Biochemist: The target is a lipid/polyisoprenoid-binding YceI-like domain-containing protein from Bacteroidota.

Target sequence: MQRTLTNTSASILVIMMAMGTFSLSAQKLITKTMVVDFYSTTPIEDIKAHLEDGLGIINTASNKAVFQVKIESFEFEKALMQEHFNENYLHSVRYPKAIFSVTIEGMEDWSNQGEHAVNLVGDMLVHGVTKSINVPAIIAINQAVGMELTANFTIKPEDHGIEVPSLVVAKIAESIDIHVKATFK

Starting binder sequence: EEEEEEEEDEEEEEEMSEEDREYMRIVREMRREAYKTKDPKMKRDMLELVRDMREWIRERAAQ

Predicted starting complex, target first:
Amino acid sequence: MQRTLTNTSASILVIMMAMGTFSLSAQKLITKTMVVDFYSTTPIEDIKAHLEDGLGIINTASNKAVFQVKIESFEFEKALMQEHFNENYLHSVRYPKAIFSVTIEGMEDWSNQGEHAVNLVGDMLVHGVTKSINVPAIIAINQAVGMELTANFTIKPEDHGIEVPSLVVAKIAESIDIHVKATFK
Amino acid sequence: EEEEEEEEDEEEEEEMSEEDREYMRIVREMRREAYKTKDPKMKRDMLELVRDMREWIRERAAQ
Repeated sequence: MQRTLTNTSASILVIMMAMGTFSLSAQKLITKTMVVDFYSTTPIEDIKAHLEDGLGIINTASNKAVFQVKIESFEFEKALMQEHFNENYLHSVRYPKAIFSVTIEGMEDWSNQGEHAVNLVGDMLVHGVTKSINVPAIIAINQAVGMELTANFTIKPEDHGIEVPSLVVAKIAESIDIHVKATFK
Repeated sequence: EEEEEEEEDEEEEEEMSEEDREYMRIVREMRREAYKTKDPKMKRDMLELVRDMREWIRERAAQ
């Protein structure tokens, strides 16, 4: 009665189990590490900052993601610059986090290994001010190593209501270069 | 409200693996930031994602 479908049913079950297992394990991603560097290059002084405790989550079924960093986690080479960054520029006691809430556009199949050029399209909250931005990114998927996201983009302090002191410094710091590297489990 | 969700999460975390506890801690931090977010669209988008992630972690821990 039911045995005539055994071979067909077994083939379907194997495909469904493999697709289901693969799909379930790939549906949600949480950062293992997230490093953020920013650079401001000027004729007078190069300003660099670095953090390693960024956090991110991705739902690959909806292609939605949220990334955040603690402003006080940015480390500067010079302690005075770090103090000014937190107290005078970003006001990190009042605005402790930067948050990027996005849809990942251009990612068609999360199971495909290799590099995928995508756009992170959404809202960037910095210094209490939210702005829409589009951030080009590379998502690299390697079954043995996992997933890595890298992005290089710029922000303007002025867009987020950040005031930079002195006419020379303010003119120089009109655009900040951001580099992000996140690895996922 | 928020305190009740955090208390519930802490109770469930005692039954989780170390990896799932770490995931839940991250998601819990993002939930707190979402509640602080004033932009309605951004808040809604963050809370929806956080809810989906929290549910996924609980399903993993139940296996």

Structural biologist: However plausible they look, all the structures and binding effects here are computed, not measured.

Biochemist: The first trial is E29→T + M30→I, in the binder's second helix. E29 hydrogen-bonds to target Q68 and forms a salt bridge with K97, while M30 lies against target L55, G56, I57, V66 and Q68. Does affinity rise or fall?

Structural biologist: It is predicted to rise, making this the running best. T29 trades the polar contacts for packing on target L55, and binder I30 keeps target I57, V66 and Q68. Compact, branched side chains may suit these largely nonpolar strands, though neither mutation can take sole credit.

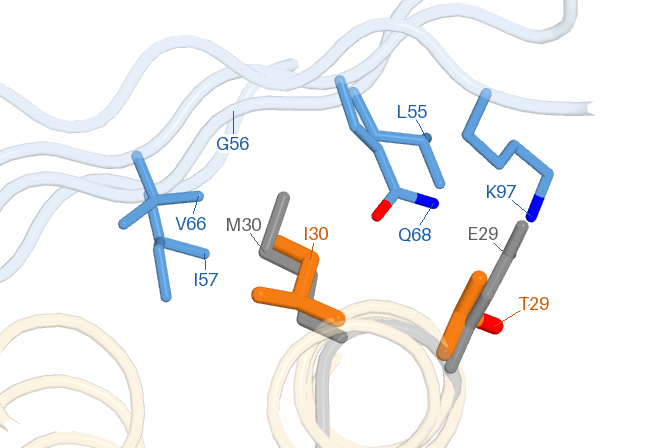
E29→T + M30→I near target L55, I57, Q68 and K97, with old side chains gray, new ones orange and target residues blue. Throughout, dashed lines are the polar contacts of just the one model drawn; only those that persist from model to model count as bonds in the text.

Biochemist: Would D39→L + K41→Y + M46→Y + V50→R disrupt binding? Loop residue D39 grazes target T130. In the third helix, K41 pairs with target D123, M46 rests on target V66 and I99, and V50 brushes target I57.

Structural biologist: Yes, severely in the prediction, with no reliable pose. Removing a salt bridge while putting bulk and charge against nonpolar residues could explain it.

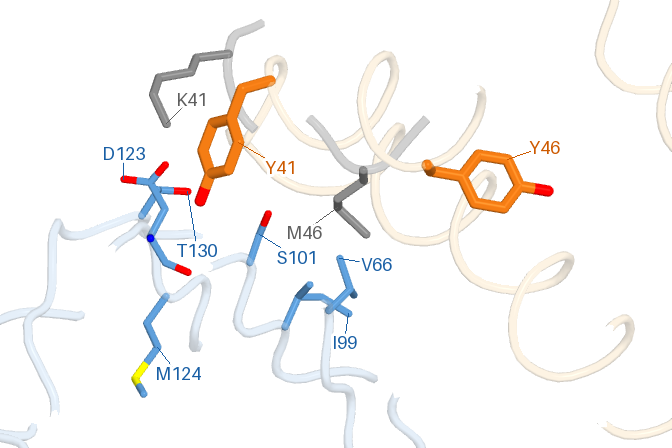
M46→Y + K41→Y overlaid on the earlier pose, near target V66, I99 and D123.

Biochemist: Should Y23→E + E33→G + T37→V + I57→V leave binding intact or change it? Y23 contacts target I30, and E33 lies on target I99 and K97, forming a salt bridge with the latter. Binder T37 and I57 make no consistent contact.

Structural biologist: Predicted binding improves, and all four carry forward. E23 still meets target I30, while G33, V37 and V57 only skim the surface. Binder I30 gains target L55 and G56, and T29 gains a backbone hydrogen bond to target Q68, although D52 loses its bond to target N59. Removing the side chain at 33 may let the helix settle closer.

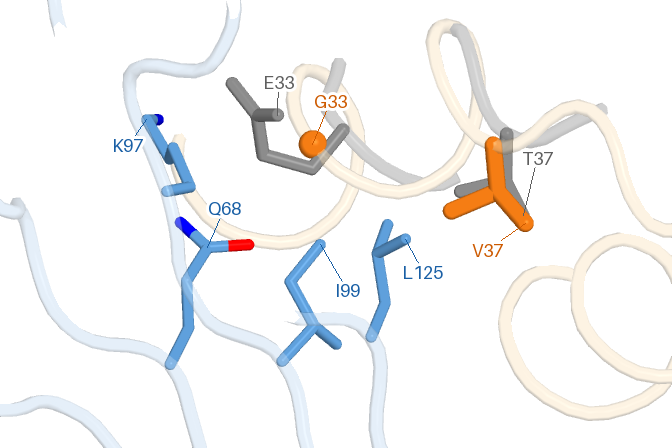
E33→G + T37→V near target Q68, K97, I99 and L125.

Biochemist: Does I26→F + L49→K gain or lose affinity against the running best? I26 touches target I30 and L55, and L49 nestles among target I57, N59, K64, A65 and V66.

Structural biologist: It loses heavily in the prediction, and its placement is uncertain. Lysine would bring charge into a greasy patch beside target K64, and phenylalanine may be too large.

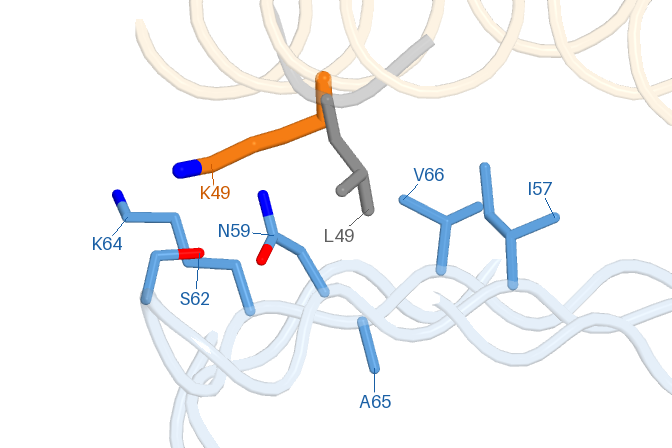
L49→K overlaid on the earlier pose, near target I57, K64 and V66.

Biochemist: Would I26→F + I30→V + K41→G + D45→Q disrupt binding? Binder I26 and I30 share target L55, while K41 and D45 sit near target D123, one oppositely charged and one like-charged.

Structural biologist: Yes, predicted binding falls sharply, with no dependable pose. Any relief from neutralizing D45 seems outweighed, perhaps by altered packing and the missing salt bridge.

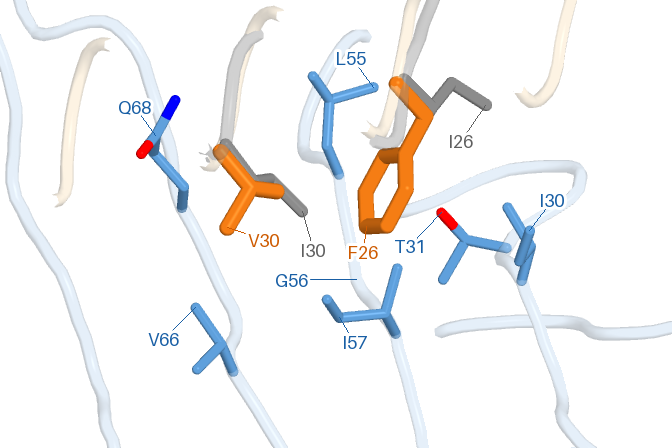
I26→F + I30→V overlaid on the earlier pose, near target I30, L55 and I57.

Biochemist: Should I expect G33→F + L49→F to preserve binding or alter it? G33 just reaches target Q68 and I99, and L49 occupies the patch around target I57 and V66.

Structural biologist: Expect a change, much for the worse. F33 reaches target K97, I99 and L125, and F49 keeps most of leucine's neighbors. But T29 loses its backbone bond, and binder I30 leaves target L55 and G56. The rings may prop the helices out of position.

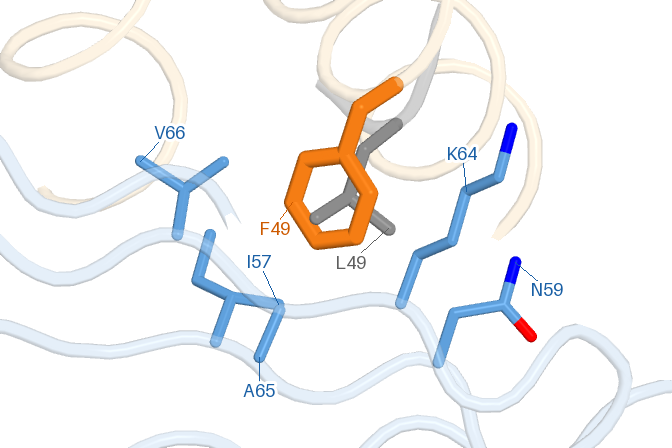
L49→F near target I57, N59, K64 and V66.

Biochemist: Does I26→N + T29→Q + I30→H + M42→N raise or lower affinity? The first three positions all contact target L55, and M42 spans target I99, S101, D123 and L125.

Structural biologist: Computed affinity drops steeply, and no convincing complex forms. Polar groups are costly to bury without hydrogen-bond partners, which probably matters on this surface.

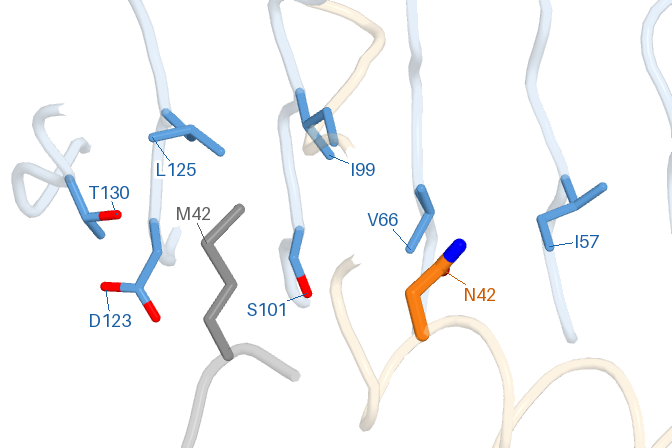
M42→N overlaid on the earlier pose, near target I99, D123 and L125.

Biochemist: Would V27→I + I30→T + M42→E + L49→V disturb binding? V27 grazes target I30 and I57, binder I30 and L49 share target I57 and V66, and M42 borders target D123.

Structural biologist: Yes, the predicted loss is large and the pose unreliable. Glutamate may repel target D123, while threonine and valine offer less nonpolar surface than the residues they replace.

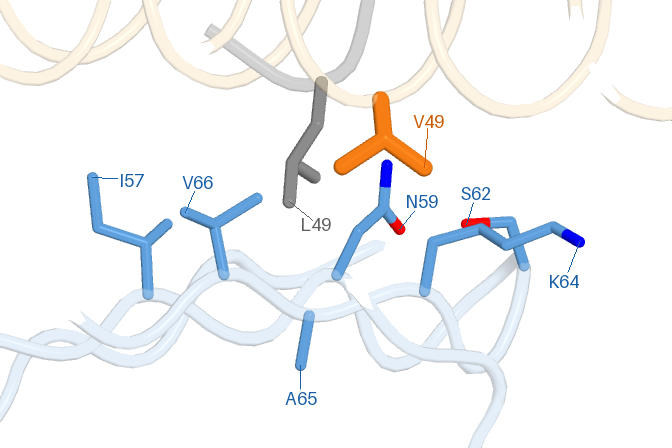
L49→V near target I57, N59 and V66.

Biochemist: Should I26→V + M53→L leave binding intact or change it? I26 meets target I30 and L55, and M53 stretches over target K28, I30, I57, I58 and N59.

Structural biologist: Predicted binding is about the same, so the running best stays. V26 keeps its partners, L53 gives up target I58 and N59, and D52 regains its hydrogen bond to target N59. Both positions seem to accept a similar aliphatic residue.

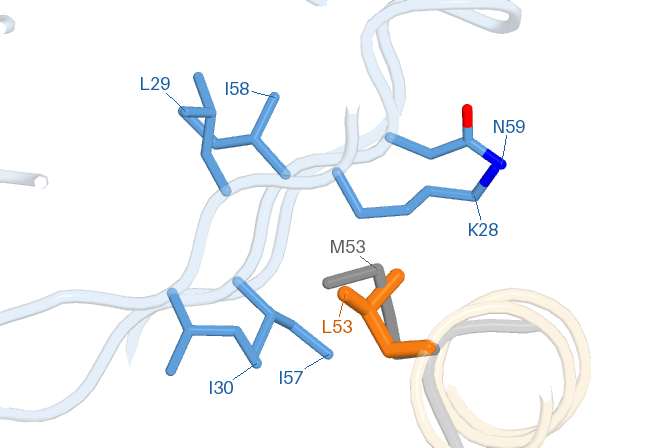
M53→L near target K28, I30, I57 and N59.

Biochemist: Does I30→M + G33→E + D52→T + M53→N gain or lose affinity? Binder I30 covers target L55 through I57, V66 and Q68, and G33 skims target Q68 and I99. D52 grazes target K28 and N59, which M53 also contacts.

Structural biologist: It is predicted to lose a great deal. E33 restores the salt bridge with target K97, M30 adds target F67, and T52 hydrogen-bonds to target N59. However, N53 retains only target K28 and I57, and T29's backbone bond disappears. The new polar contacts apparently cannot make up for those losses.

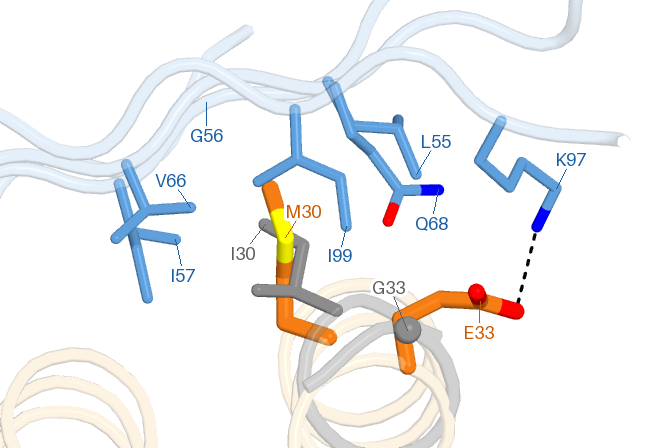
I30→M + G33→E near target L55, V66, Q68 and K97.

Biochemist: Would T29→S + D39→A disrupt binding? T29 rests on target L55 and bonds through its backbone to Q68, while D39 lies near the like-charged target D123.

Structural biologist: Yes, the modelled loss is severe, with no trustworthy pose. Serine lacks threonine's methyl group, and D39 might stabilize the binder's loop, but the contacts don't explain so large an effect.

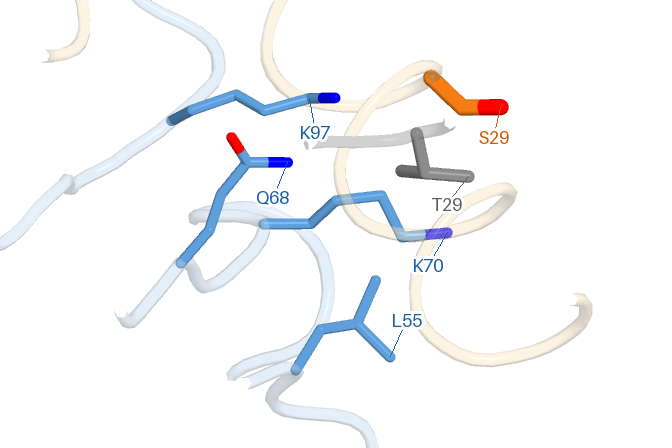
T29→S overlaid on the earlier pose, near target L55 and Q68.

Biochemist: Should I30→L + D45→A + M46→A + V57→A keep binding as it is or change it? Binder I30 and M46 share target V66, and M46 also covers target I99 and S101. D45 neighbors target D123, and V57 brushes target I30.

Structural biologist: Predicted binding worsens, though not drastically. L30 loses target V66, A46 hardly reaches it, A45 grazes target S101, and A57 has no steady partner. M42 gains contacts, but M53 sheds some and T29's backbone bond goes. Thinner packing over target V66 is a plausible cause.

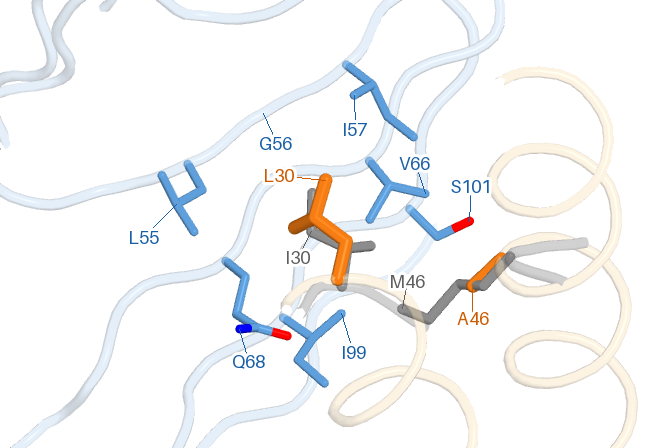
I30→L + M46→A near target I57, V66, I99 and S101.

Biochemist: Is affinity gained or lost with I30→S + M42→H + D45→E + W56→Q? Binder I30 sits over target L55 and I57, M42 over target I99 and L125, D45 near target D123, and W56 against target K28.

Structural biologist: Much is lost in the prediction, and the pose is undetermined. Three hydrophobic side chains become polar while the like charge remains, which probably leaves too little to hold the helices down.

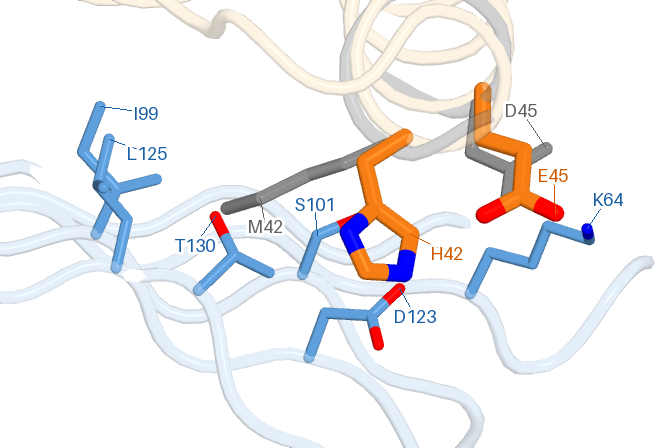
M42→H + D45→E overlaid on the earlier pose, near target I99, D123 and L125.

Biochemist: Would I30→N + L49→I disrupt binding? Both original residues lie against target I57 and V66.

Structural biologist: Yes, predicted binding is far weaker, with no clear placement. Asparagine likely suits that nonpolar surface poorly. Isoleucine branches differently from leucine, but its own effect can't be separated.

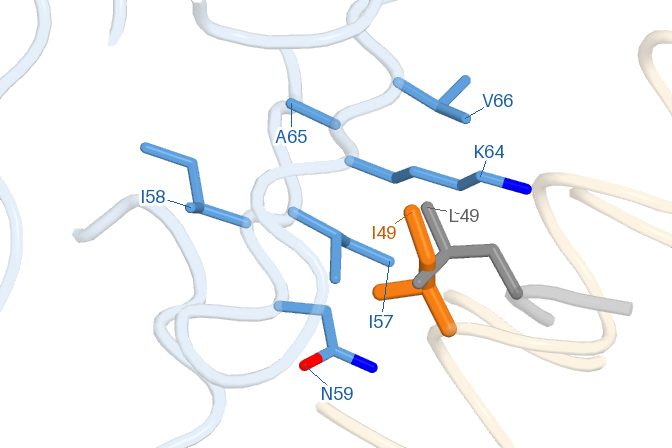
L49→I near target I57, K64 and V66.

Biochemist: Should V27→T + I30→K + M42→F + D52→E leave binding intact or change it? V27 skims target I30 and I57, binder I30 covers target I57 and V66, M42 covers target I99 and L125, and D52 grazes target K28 and N59.

Structural biologist: It is computed to become much worse, without a credible pose. Burying lysine at 30 is one likely cause, so this says little about phenylalanine at 42.

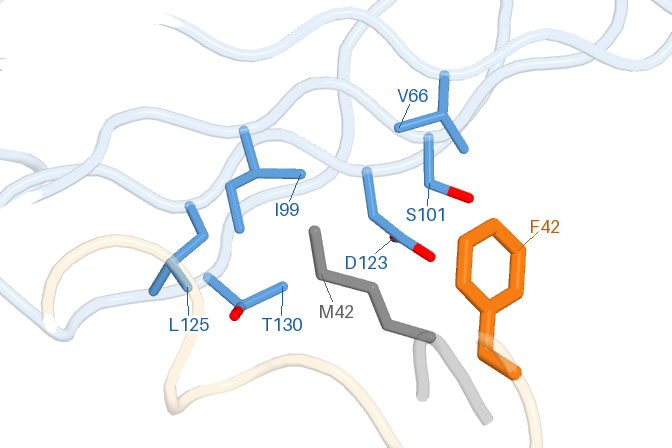
M42→F overlaid on the earlier pose, near target I99, S101 and L125.

Biochemist: Does E19→A + I26→E + T29→N + M46→A gain or lose affinity? E19 forms a salt bridge with target K32, I26 and T29 touch target L55, and M46 lies on target V66, I99 and S101.

Structural biologist: The prediction is a large loss, with placement in doubt. Removing a charge pair and nonpolar packing from both helices probably contributes.

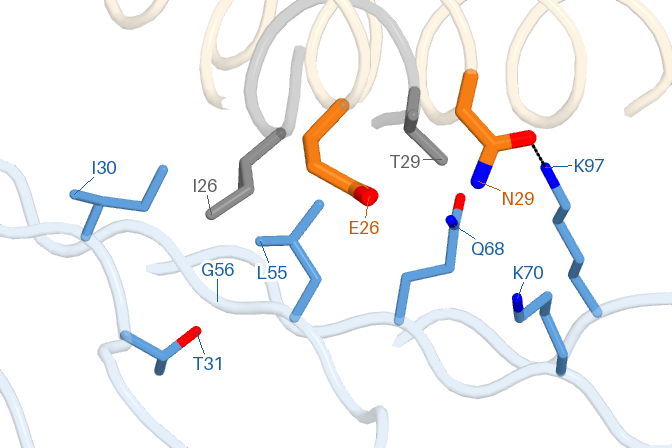
T29→N + I26→E near target I30, L55 and Q68.

Biochemist: Which design is best overall?

Structural biologist: The one from trial 3, carrying Y23→E + E29→T + M30→I + E33→G + T37→V + I57→V. It is predicted to bind far better than the start, with a confidently modelled interface.

Final binder sequence: EEEEEEEEDEEEEEEMSEEDREEMRIVRTIRRGAYKVKDPKMKRDMLELVRDMREWVRERAAQ

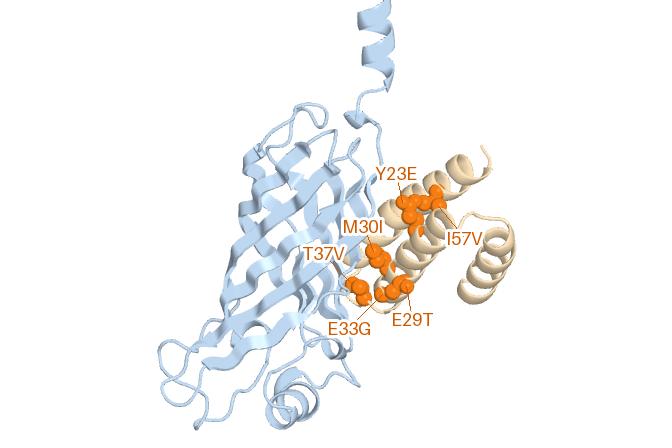
The final complex, with the target pale blue, the binder pale orange and side chains that differ from the start as orange spheres.

Biochemist: What does this target want from a binder?

Structural biologist: The predictions favor two helices laying aliphatic side chains across its strands. Binder I30 and L49 cover target I57 and V66, M42 and M46 cover target I99 and S101, and I26 and M53 meet target I30, with valine and leucine, respectively, tolerated there together. They also favor threonine at 29, packing on target L55 and bonding through its backbone to Q68, and glycine at 33. At the edges, the best design keeps W56 on target K28 and salt bridges from E19 to target K32 and K41 to target D123.

The predictions argue against polar or charged residues at 26, 30, 42 and 49, aromatic rings at 26, 33, 46 and 49, and alanine at 46. Since mutations always come in groups, these position-by-position preferences remain inferences.